User: I have a nanobody design against a tetratricopeptide repeat protein from Cyanophyceae, possibly just one domain of it.

Target: MQYLLIHTRRIDVYSHRGNSYNNLGEYQKAIADYNEAIRLDSQHANAYYGRGNSYGKIGDKQTAIQNFQQVADLYQQQGNTGYWYQKALDRIRELQ

Starting design: EVKLVESGGGLVQPGGSLRLSCAASGSTSTLFLMGWYRQTPGKQRDLVADITTDGSTNYGDSVKGRFTISRDNTKNTVYLQMNSLKPEDTAVYYCYGPSYYVRDYWGQGTQVTVSS

Predicted starting complex, target first:
């Protein structure tokens, strides 16, 4: 059994379940799953983006901005200024 | 996991044409659009064109009217027809596809050089 493959699947499970809870309006449950995905991989852009959405929905704009900034920082660090980098910046702008 | 592979770059004279292709493989259903960015040394990548799975297109201002993006959903391939090429179009062209899971996929890049 390959530890790396299993580890990657667990990260995806948490981030995808977080997305489902977020779509259901279960924002605290979504945040808990995103937290676990980030604990397993601190470079997990999907989990930060989702957590930013959930914090925005519950009215914590500052924490939402921090999460979207982390997405932008992760992609800037890689020289990746594609769709999700720009979307993260747009989300920050919308919240301020 | 998605892999994007470009082809069709090369050297062409001003006023000429090139057609780029990008084939996607892997978890291609996670992509909601595919397209092209280009980059010259020392600059950020600029959007050239993109196309959604339902066929909606978007073009950068500098290429509008000269470039046409299209896609073949049965082959998971997008094409960029580049007409009336100018020296300013010289760049590395990257195939690009963002996924629903907040990941941007990029091809390796193909060089397009417009020079007499």
């Amino acid at each position: 059994m390959q530890y790396l493959l299993i580890h990657t699947r667990r990260i995806d499970v948490y981030s995808h379940r977080g997305n489902s809870y977020n779509n259901l309006g279960e924002y605290q449950k979504a945040i808990a799953d995103y937290n676990e995905a980030i604990r397993l991989d601190s470079q997990h852009a999907n989990a930060y983006y989702g957590r930013g959405n959930s914090y925005g929905k519950i009215g914590d704009k500052q924490t939402a901005i921090q999460n979207f900034q982390q997405v932008a920082d992760l992609y800037q660090q890689q020289g990746n200024t594609g769709y999700w980098y720009q979307k993260a910046l747009d989300r920050i702008r919308e919240l301020q | 996991e998605v892999k994007l592979v470009e082809s069709g770059g090369g050297l062409v004279q001003p006023g000429g044409s090139l057609r780029l292709s990008c084939a996607a493989s892997g978890s291609t259903s996670t992509l909601f659009l595919m397209g092209w960015y280009r980059q010259t040394p020392g600059k950020q990548r600029d959007l050239v064109a993109d196309i959604t799975t339902d066929g909606s297109t978007n073009y950068g201002d500098s290429v509008k009217g000269r470039f046409t993006i299209s896609r073949d959903n049965t082959k998971n391939t997008v094409y960029l027809q580049m007409n009336s090429l100018k020296p300013e179009d010289t760049a590395v062209y990257y195939c690009y596809g963002p996924s629903y899971y907040v990941r941007d996929y990029w091809g390796q890049g193909t060089q397009v050089t417009v020079s007499s």

How does the binder sit?

Expert: Every structure and binding outcome here is a prediction, with no affinity measurement behind it. Numbering runs sequentially along each chain and follows no antibody scheme.

The binder works mostly through CDR3. Its Y96, P98, S99 and D104, along with F32 in CDR1 and W106 in the framework, gather around the target's N80 and G82, in a loop, and Y83 and W84, in a helix. The binder's Y101 and V102 reach other helices, at the target's H16, A45, N46, Y49 and Y75. I call the best design so far the baseline, and each candidate is built on it and compared with it.

User: What happens with Y to I at position 101 and R to Y at position 103?

Expert: Predicted affinity decreases. In the baseline's CDR3, Y101 rests against the target's H16, while R103 only grazes Y75 and W84. The candidate has no reliable placement, so its new contacts are unknown, and neither edit can be singled out. The starting design stays the baseline.

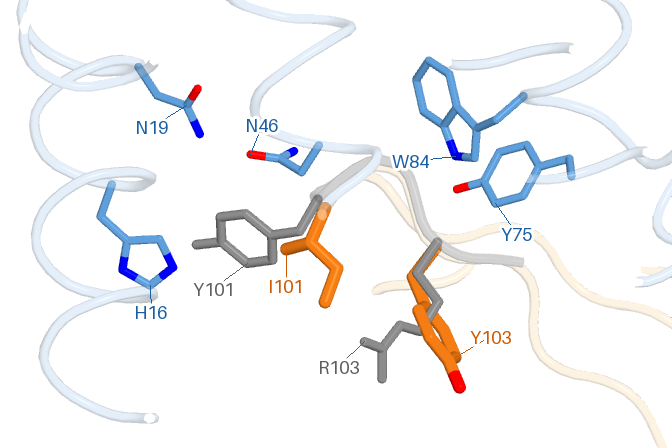
Y to I at position 101 and R to Y at position 103 near the target's H16, Y75 and W84, with old side chains gray, new ones orange and target residues blue. Throughout, dashed lines are the polar contacts of just the one model drawn; the text counts only contacts that most of the models share.

User: And L to R at position 33?

Expert: Computed binding is essentially unchanged. L33, in CDR1, has no consistent contact with the target, and the longer arginine just brushes the target's Y83, apparently too lightly to matter. The baseline keeps L33.

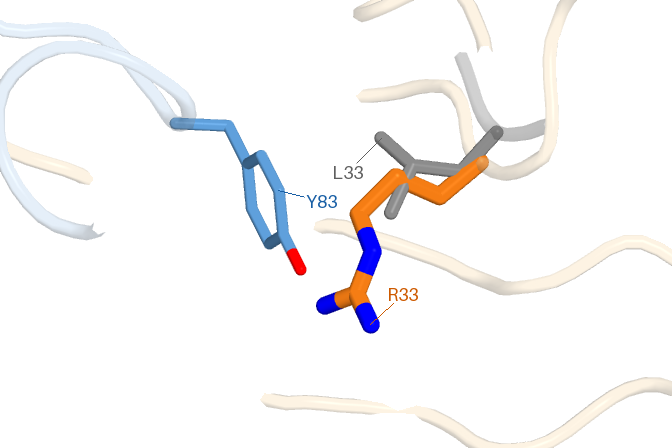
L to R at position 33, beside the target's Y83.

User: What about Y to K at position 101 with D to E at position 104?

Expert: This pair is expected to reduce affinity sharply. The binder's D104 lies against the target's N80, G82 and W84 and hydrogen-bonds to the W84 backbone. Glutamate keeps the charge but is longer, which may spoil that geometry, while lysine removes the ring beside H16. No dependable pose emerges to separate these effects, and both edits are dropped.

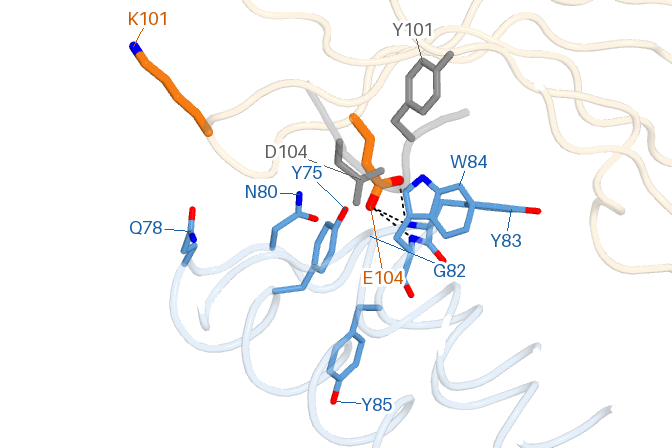
D to E at position 104 and Y to K at position 101, with the target's Y75, N80, G82, Y83 and W84.

User: How does D to G at position 54 fare with D to A at position 104?

Expert: Computed binding goes down steeply, so the baseline stands. D54, in CDR2, makes no regular target contact, whereas alanine at 104 cannot supply the side-chain hydrogen bond to the target's W84. That makes 104 the likelier cause, although the placement is uncertain and glycine could also loosen CDR2.

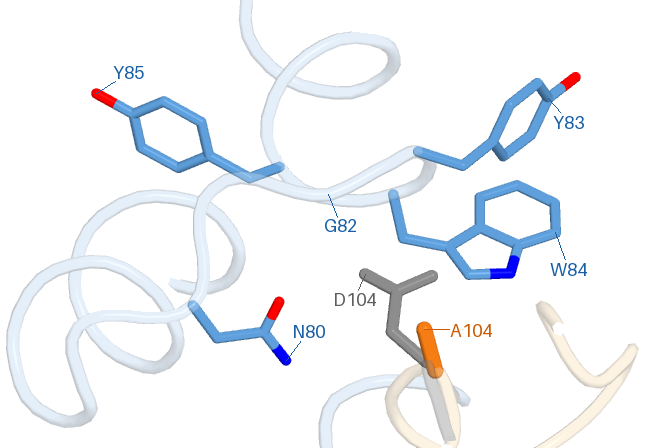
D to A at position 104, overlaid on the baseline pose near the target's N80, G82 and W84.

User: Suppose we make F to W at position 32 and V to I at position 102?

Expert: Predicted affinity decreases greatly, and neither is kept. The binder's F32 leans on the target's Y83 and W84. V102 nestles among A45, N46, Y49 and W84, with its backbone hydrogen-bonded to Y75. Both replacements are hydrophobic but larger, so crowding is plausible, though there is no trustworthy pose to show it.

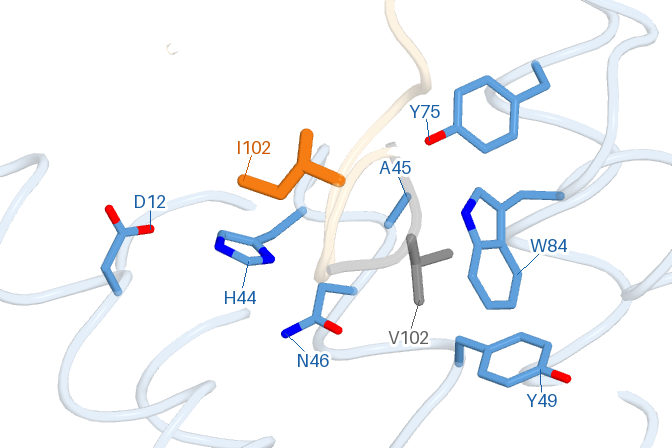
V to I at position 102, overlaid on the baseline pose among the target's A45, N46, Y49 and W84.

User: What do Y to Q at position 101 and V to N at position 102 do?

Expert: They are expected to reduce affinity considerably and are set aside. Polar amides replace both the ring against the target's H16 and the valine against A45, Y49 and W84. Where the candidate sits is unresolved, but amides may be poor substitutes for those closely fitted surfaces.

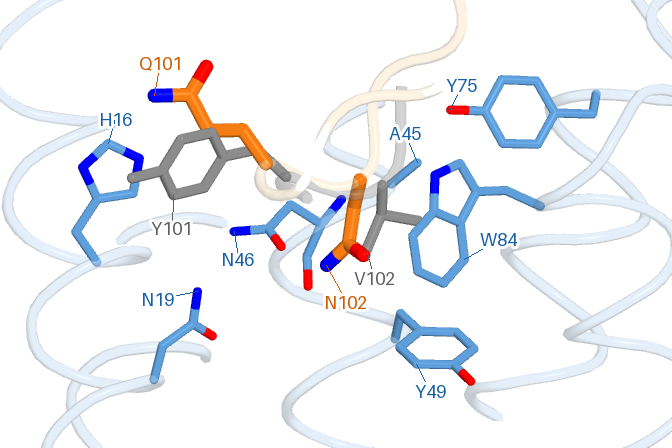
V to N at position 102 and Y to Q at position 101, superposed on the baseline pose by the target's H16, Y49 and W84.

User: And S to V at position 99 with D to T at position 104?

Expert: Computed binding goes down a long way. Both original CDR3 residues hydrogen-bond to the target's W84, S99 through its own backbone. Branched side chains could disturb the loop shape that aligns these bonds, but the candidate cannot be placed with confidence. The baseline is unchanged.

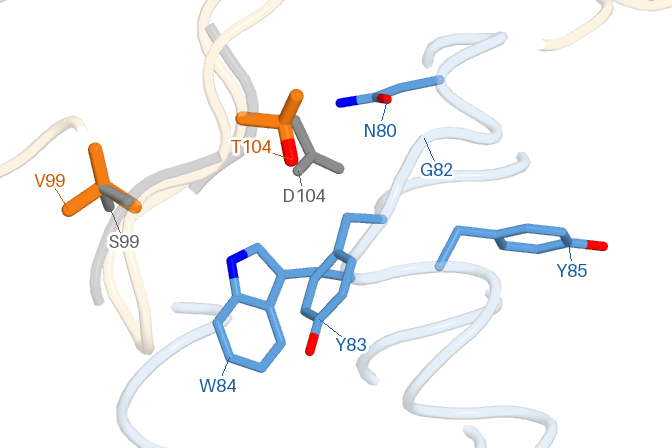
D to T at position 104 and S to V at position 99, superposed on the baseline pose near the target's G82, Y83 and W84.

User: How about Y to M at position 101 and D to L at position 104?

Expert: A large decrease in affinity is predicted, so both are discarded. Methionine offers the target's H16 no ring, and leucine, though shaped much like aspartate, cannot hydrogen-bond to W84 through its side chain. Without a settled pose, either loss could be responsible.

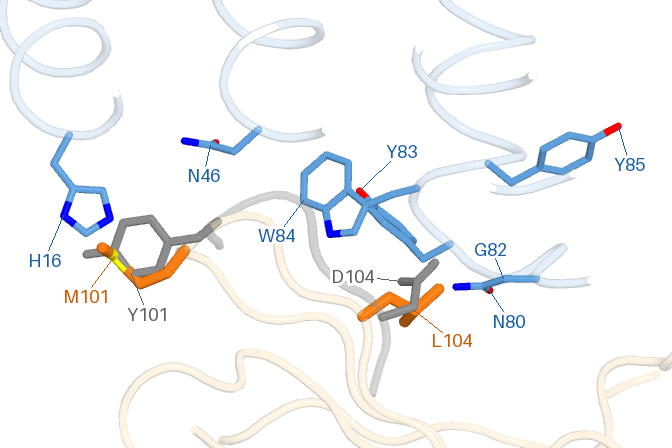
D to L at position 104 and Y to M at position 101, overlaid on the baseline pose by the target's H16, N80 and W84.

User: What follows from P to W at position 98 with Y to N at position 101?

Expert: Predicted affinity decreases markedly. The binder's P98 touches the target's Y83 and, as a proline, restrains the CDR3 backbone. Tryptophan trades that restraint for bulk, while asparagine shortens the side chain facing H16. The resulting contacts cannot be established, and the baseline stays.

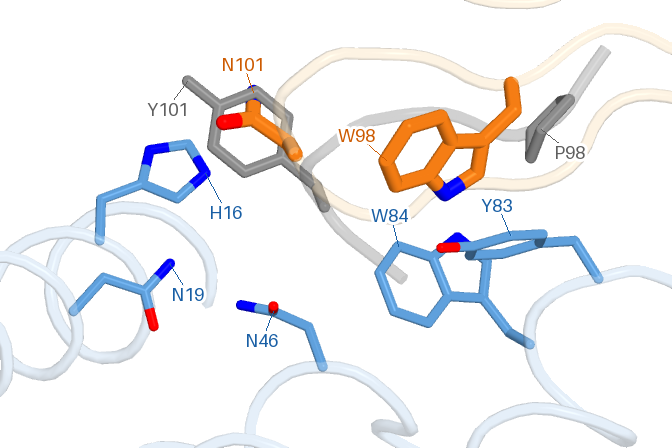
Y to N at position 101 and P to W at position 98, laid over the baseline pose with the target's H16, Y83 and W84.

User: And R to L at position 103 with D to V at position 104?

Expert: Computed binding goes down heavily, and the pair is dropped. Two charged CDR3 residues become hydrophobic, leaving no convincing pose. R103 only skims the target's Y75 and W84, so I suspect the loss of D104's hydrogen bond more, without being able to isolate it.

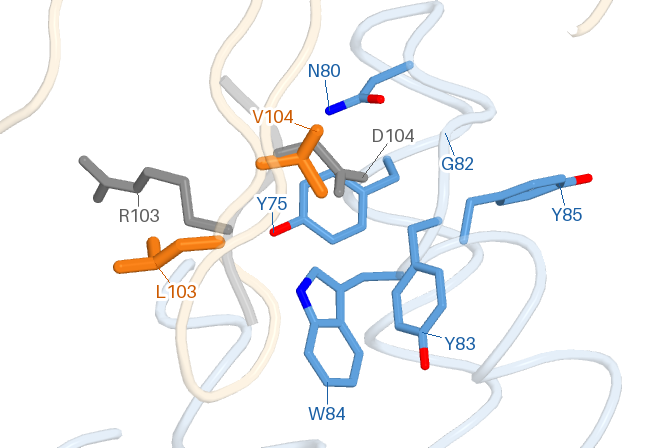
D to V at position 104 and R to L at position 103, laid over the baseline pose near the target's Y75, G82 and W84.

User: What about L to R at position 33 with Y to F at position 96?

Expert: This combination is expected to enhance affinity, and it becomes the baseline. At the base of CDR3, F96 keeps tyrosine's contacts with the target's G82 and Y83 but loses the hydrogen bond to the Y83 backbone. R33 again touches Y83 lightly. Since R33 alone makes little difference, the gain probably comes from F96, by itself or with R33. The hydroxyl's bond may not repay the cost of taking it out of water.

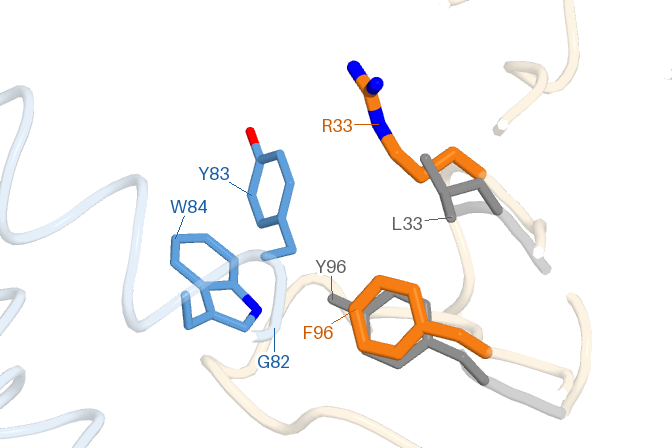
Y to F at position 96 and L to R at position 33, beside the target's G82, Y83 and W84.

User: What happens with S to G at position 99 and V to Q at position 102?

Expert: Predicted affinity decreases, so neither joins the baseline. Glycine could still make S99's backbone bond to the target's W84, but adds flexibility. Glutamine puts a long polar group where valine meets A45, N46, Y49 and W84. Either might matter, as the pose is uncertain.

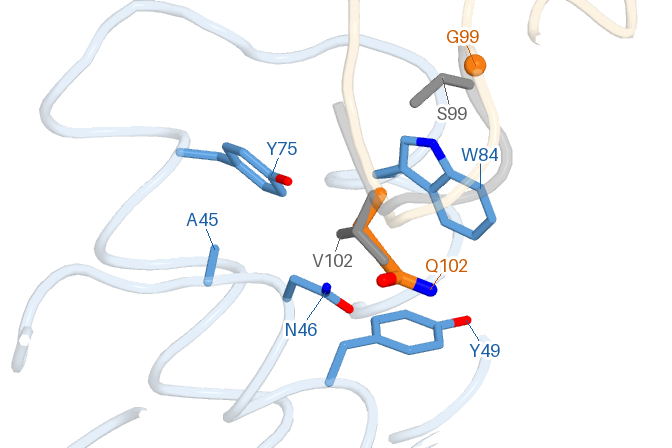
V to Q at position 102 and S to G at position 99, with the target's A45, N46, Y49 and W84.

User: And F to I at position 96?

Expert: Computed binding goes up substantially, making this the new baseline. The binder's F96 touches the target's G82 and Y83, while I96 touches only G82. Losing a contact does not itself explain a gain. One possibility is that a smaller hydrophobic side chain lets neighboring binder residues settle better around this part of the target.

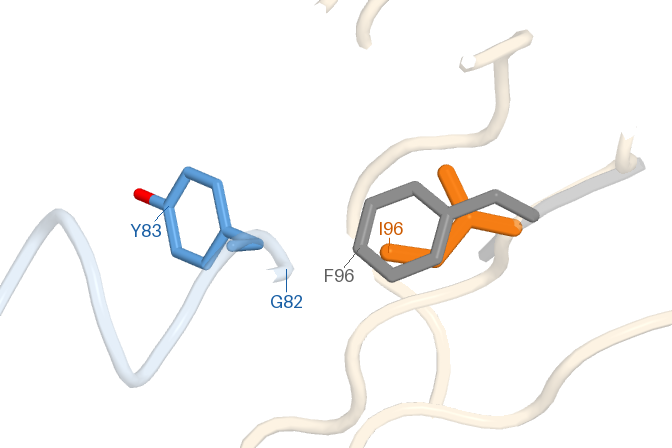
F to I at position 96, next to the target's G82 and Y83.

User: What does D to S at position 104 do?

Expert: It is expected to reduce affinity severely, and D104 stays. In the current baseline, this aspartate lies against the target's Y83 and W84 and hydrogen-bonds to both backbones. Serine leaves no reliable pose. This lone edit shows that the position matters, probably because a carboxylate of just this reach suits the backbone NH groups near a helix's start.

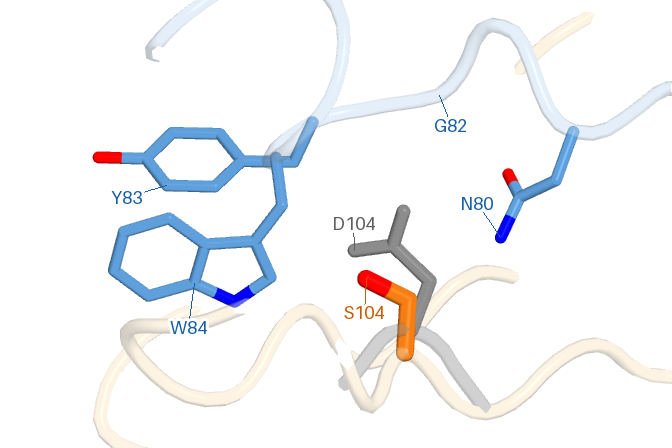
D to S at position 104, overlaid on the baseline pose near the target's G82, Y83 and W84.

User: How does Y to P at position 100 fare?

Expert: Predicted affinity decreases sharply, and the edit is dropped. The binder's Y100 makes only glancing contact with the target's N46, which hardly explains the result. Proline may distort CDR3 between S99 and Y101, though no firm pose confirms that.

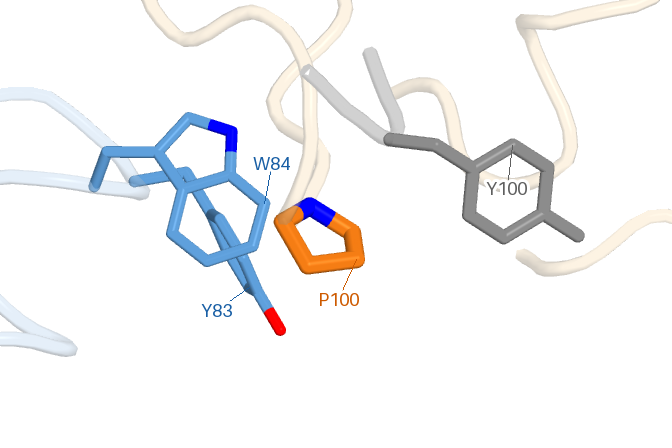
Y to P at position 100, superposed on the baseline pose with the target's Y83 and W84.

User: And S to H at position 99?

Expert: Computed binding goes down greatly, so serine remains. S99 bonds to the target's W84 through its backbone, which histidine could also do in principle. Yet the candidate has no clear placement, suggesting that the side chain influences the loop's shape or fit.

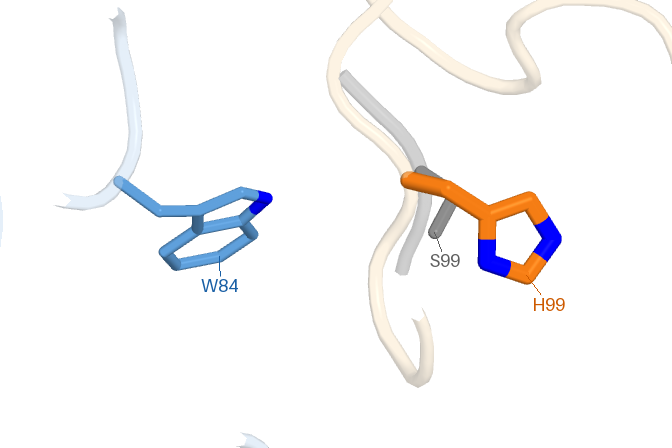
S to H at position 99, superposed on the baseline pose beside the target's W84.

User: What about Y to W at position 101 with D to F at position 104?

Expert: A steep decrease in affinity is predicted, and the baseline holds. Tryptophan keeps a ring to offer the target's H16, but phenylalanine cannot make D104's hydrogen bonds to Y83 and W84. With the pose unresolved and 104 already sensitive, this says little about tryptophan itself.

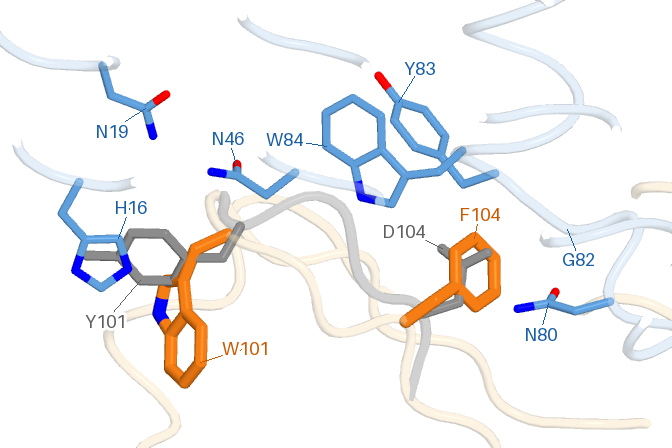
D to F at position 104 and Y to W at position 101, laid over the baseline pose by the target's H16, Y83 and W84.

User: And Y to L at position 101 alone?

Expert: That is expected to reduce affinity strongly, so Y101 is retained. Tyrosine rests on the target's H16, while the leucine candidate cannot be positioned reliably. Hydrophobicity alone seems insufficient, and tyrosine's flat ring, reach or hydroxyl may be needed.

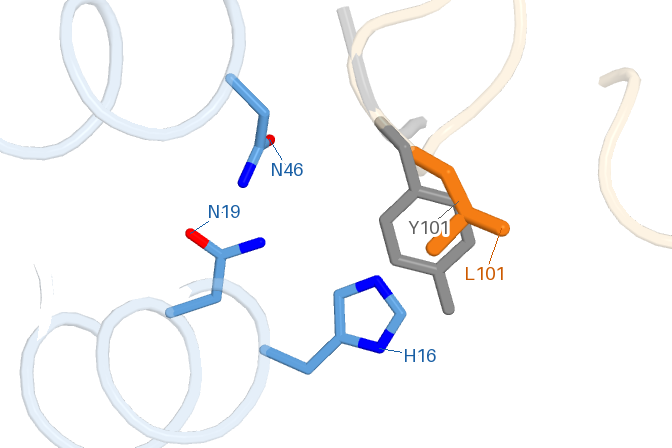
Y to L at position 101, overlaid on the baseline pose near the target's H16, N19 and N46.

User: What do S to M at position 99 and V to Y at position 102 do?

Expert: Computed binding goes down sharply, and neither is adopted. M99 preserves the backbone bond to the target's W84. Y102 keeps valine's contacts with N46, Y49 and W84 and its backbone bond to Y75, loses A45, and gains G50 and a hydrogen bond to N53. However, the binder shifts, and its Y101 and W106 no longer rest against the target's H16 and N80, respectively. The added bulk seems to win local contacts at the expense of the overall fit.

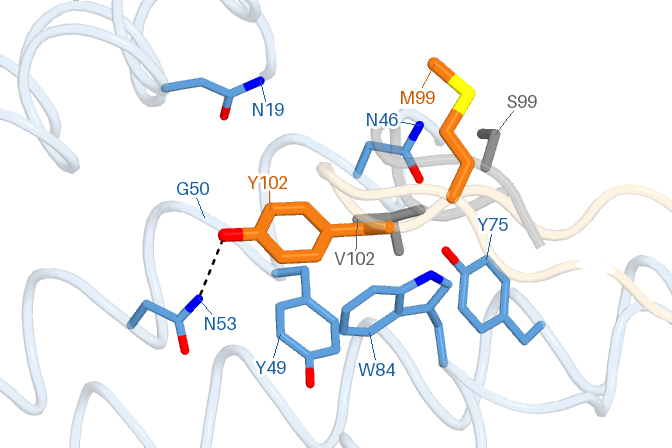
V to Y at position 102 and S to M at position 99, with the target's N46, Y49, G50, N53 and W84.

User: Which design is best overall?

Expert: It is the one carrying L to R at position 33 and Y to I at position 96, by way of F. Its predicted affinity is far above the start's, although the modelled interface is only moderately confident.

Final design: EVKLVESGGGLVQPGGSLRLSCAASGSTSTLFRMGWYRQTPGKQRDLVADITTDGSTNYGDSVKGRFTISRDNTKNTVYLQMNSLKPEDTAVYYCIGPSYYVRDYWGQGTQVTVSS

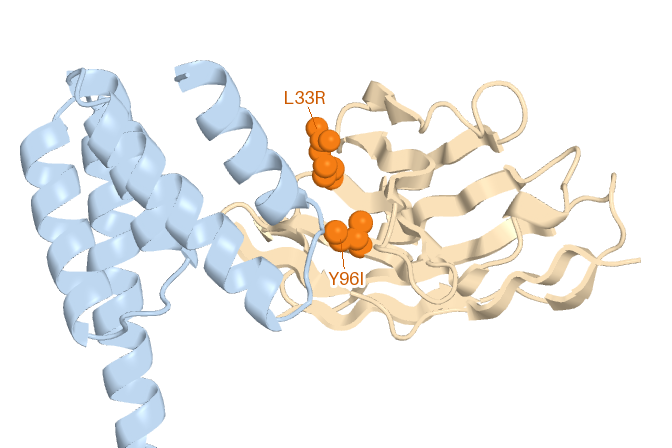
The whole final complex, with the target pale blue, the binder pale orange and side chains that differ from the start as orange spheres.

User: So what does this target want from a binder?

Expert: The predictions favor a close fit around the target's G82, Y83 and W84. At binder position 96, that means a compact hydrophobic side chain, with isoleucine the best of those tried, joining the framework's Y37 and W106 against G82. W106 also hydrogen-bonds to N80. F32, R33 and P98 meet Y83, although R33 shows no benefit alone.

They also favor keeping the rest of CDR3: aspartate at 104 for the Y83 and W84 backbone, serine at 99 by W84, tyrosine at 101 against H16, and valine at 102 among A45, N46, Y49 and W84. The case for F32, P98 and V102 is less direct, since they change only in paired edits.

The things to avoid are replacing D104 or Y101, putting proline at 100, and adding bulk at 99 or 102. Extra contacts or hydrogen bonds do not guarantee better predicted binding when the surrounding fit suffers.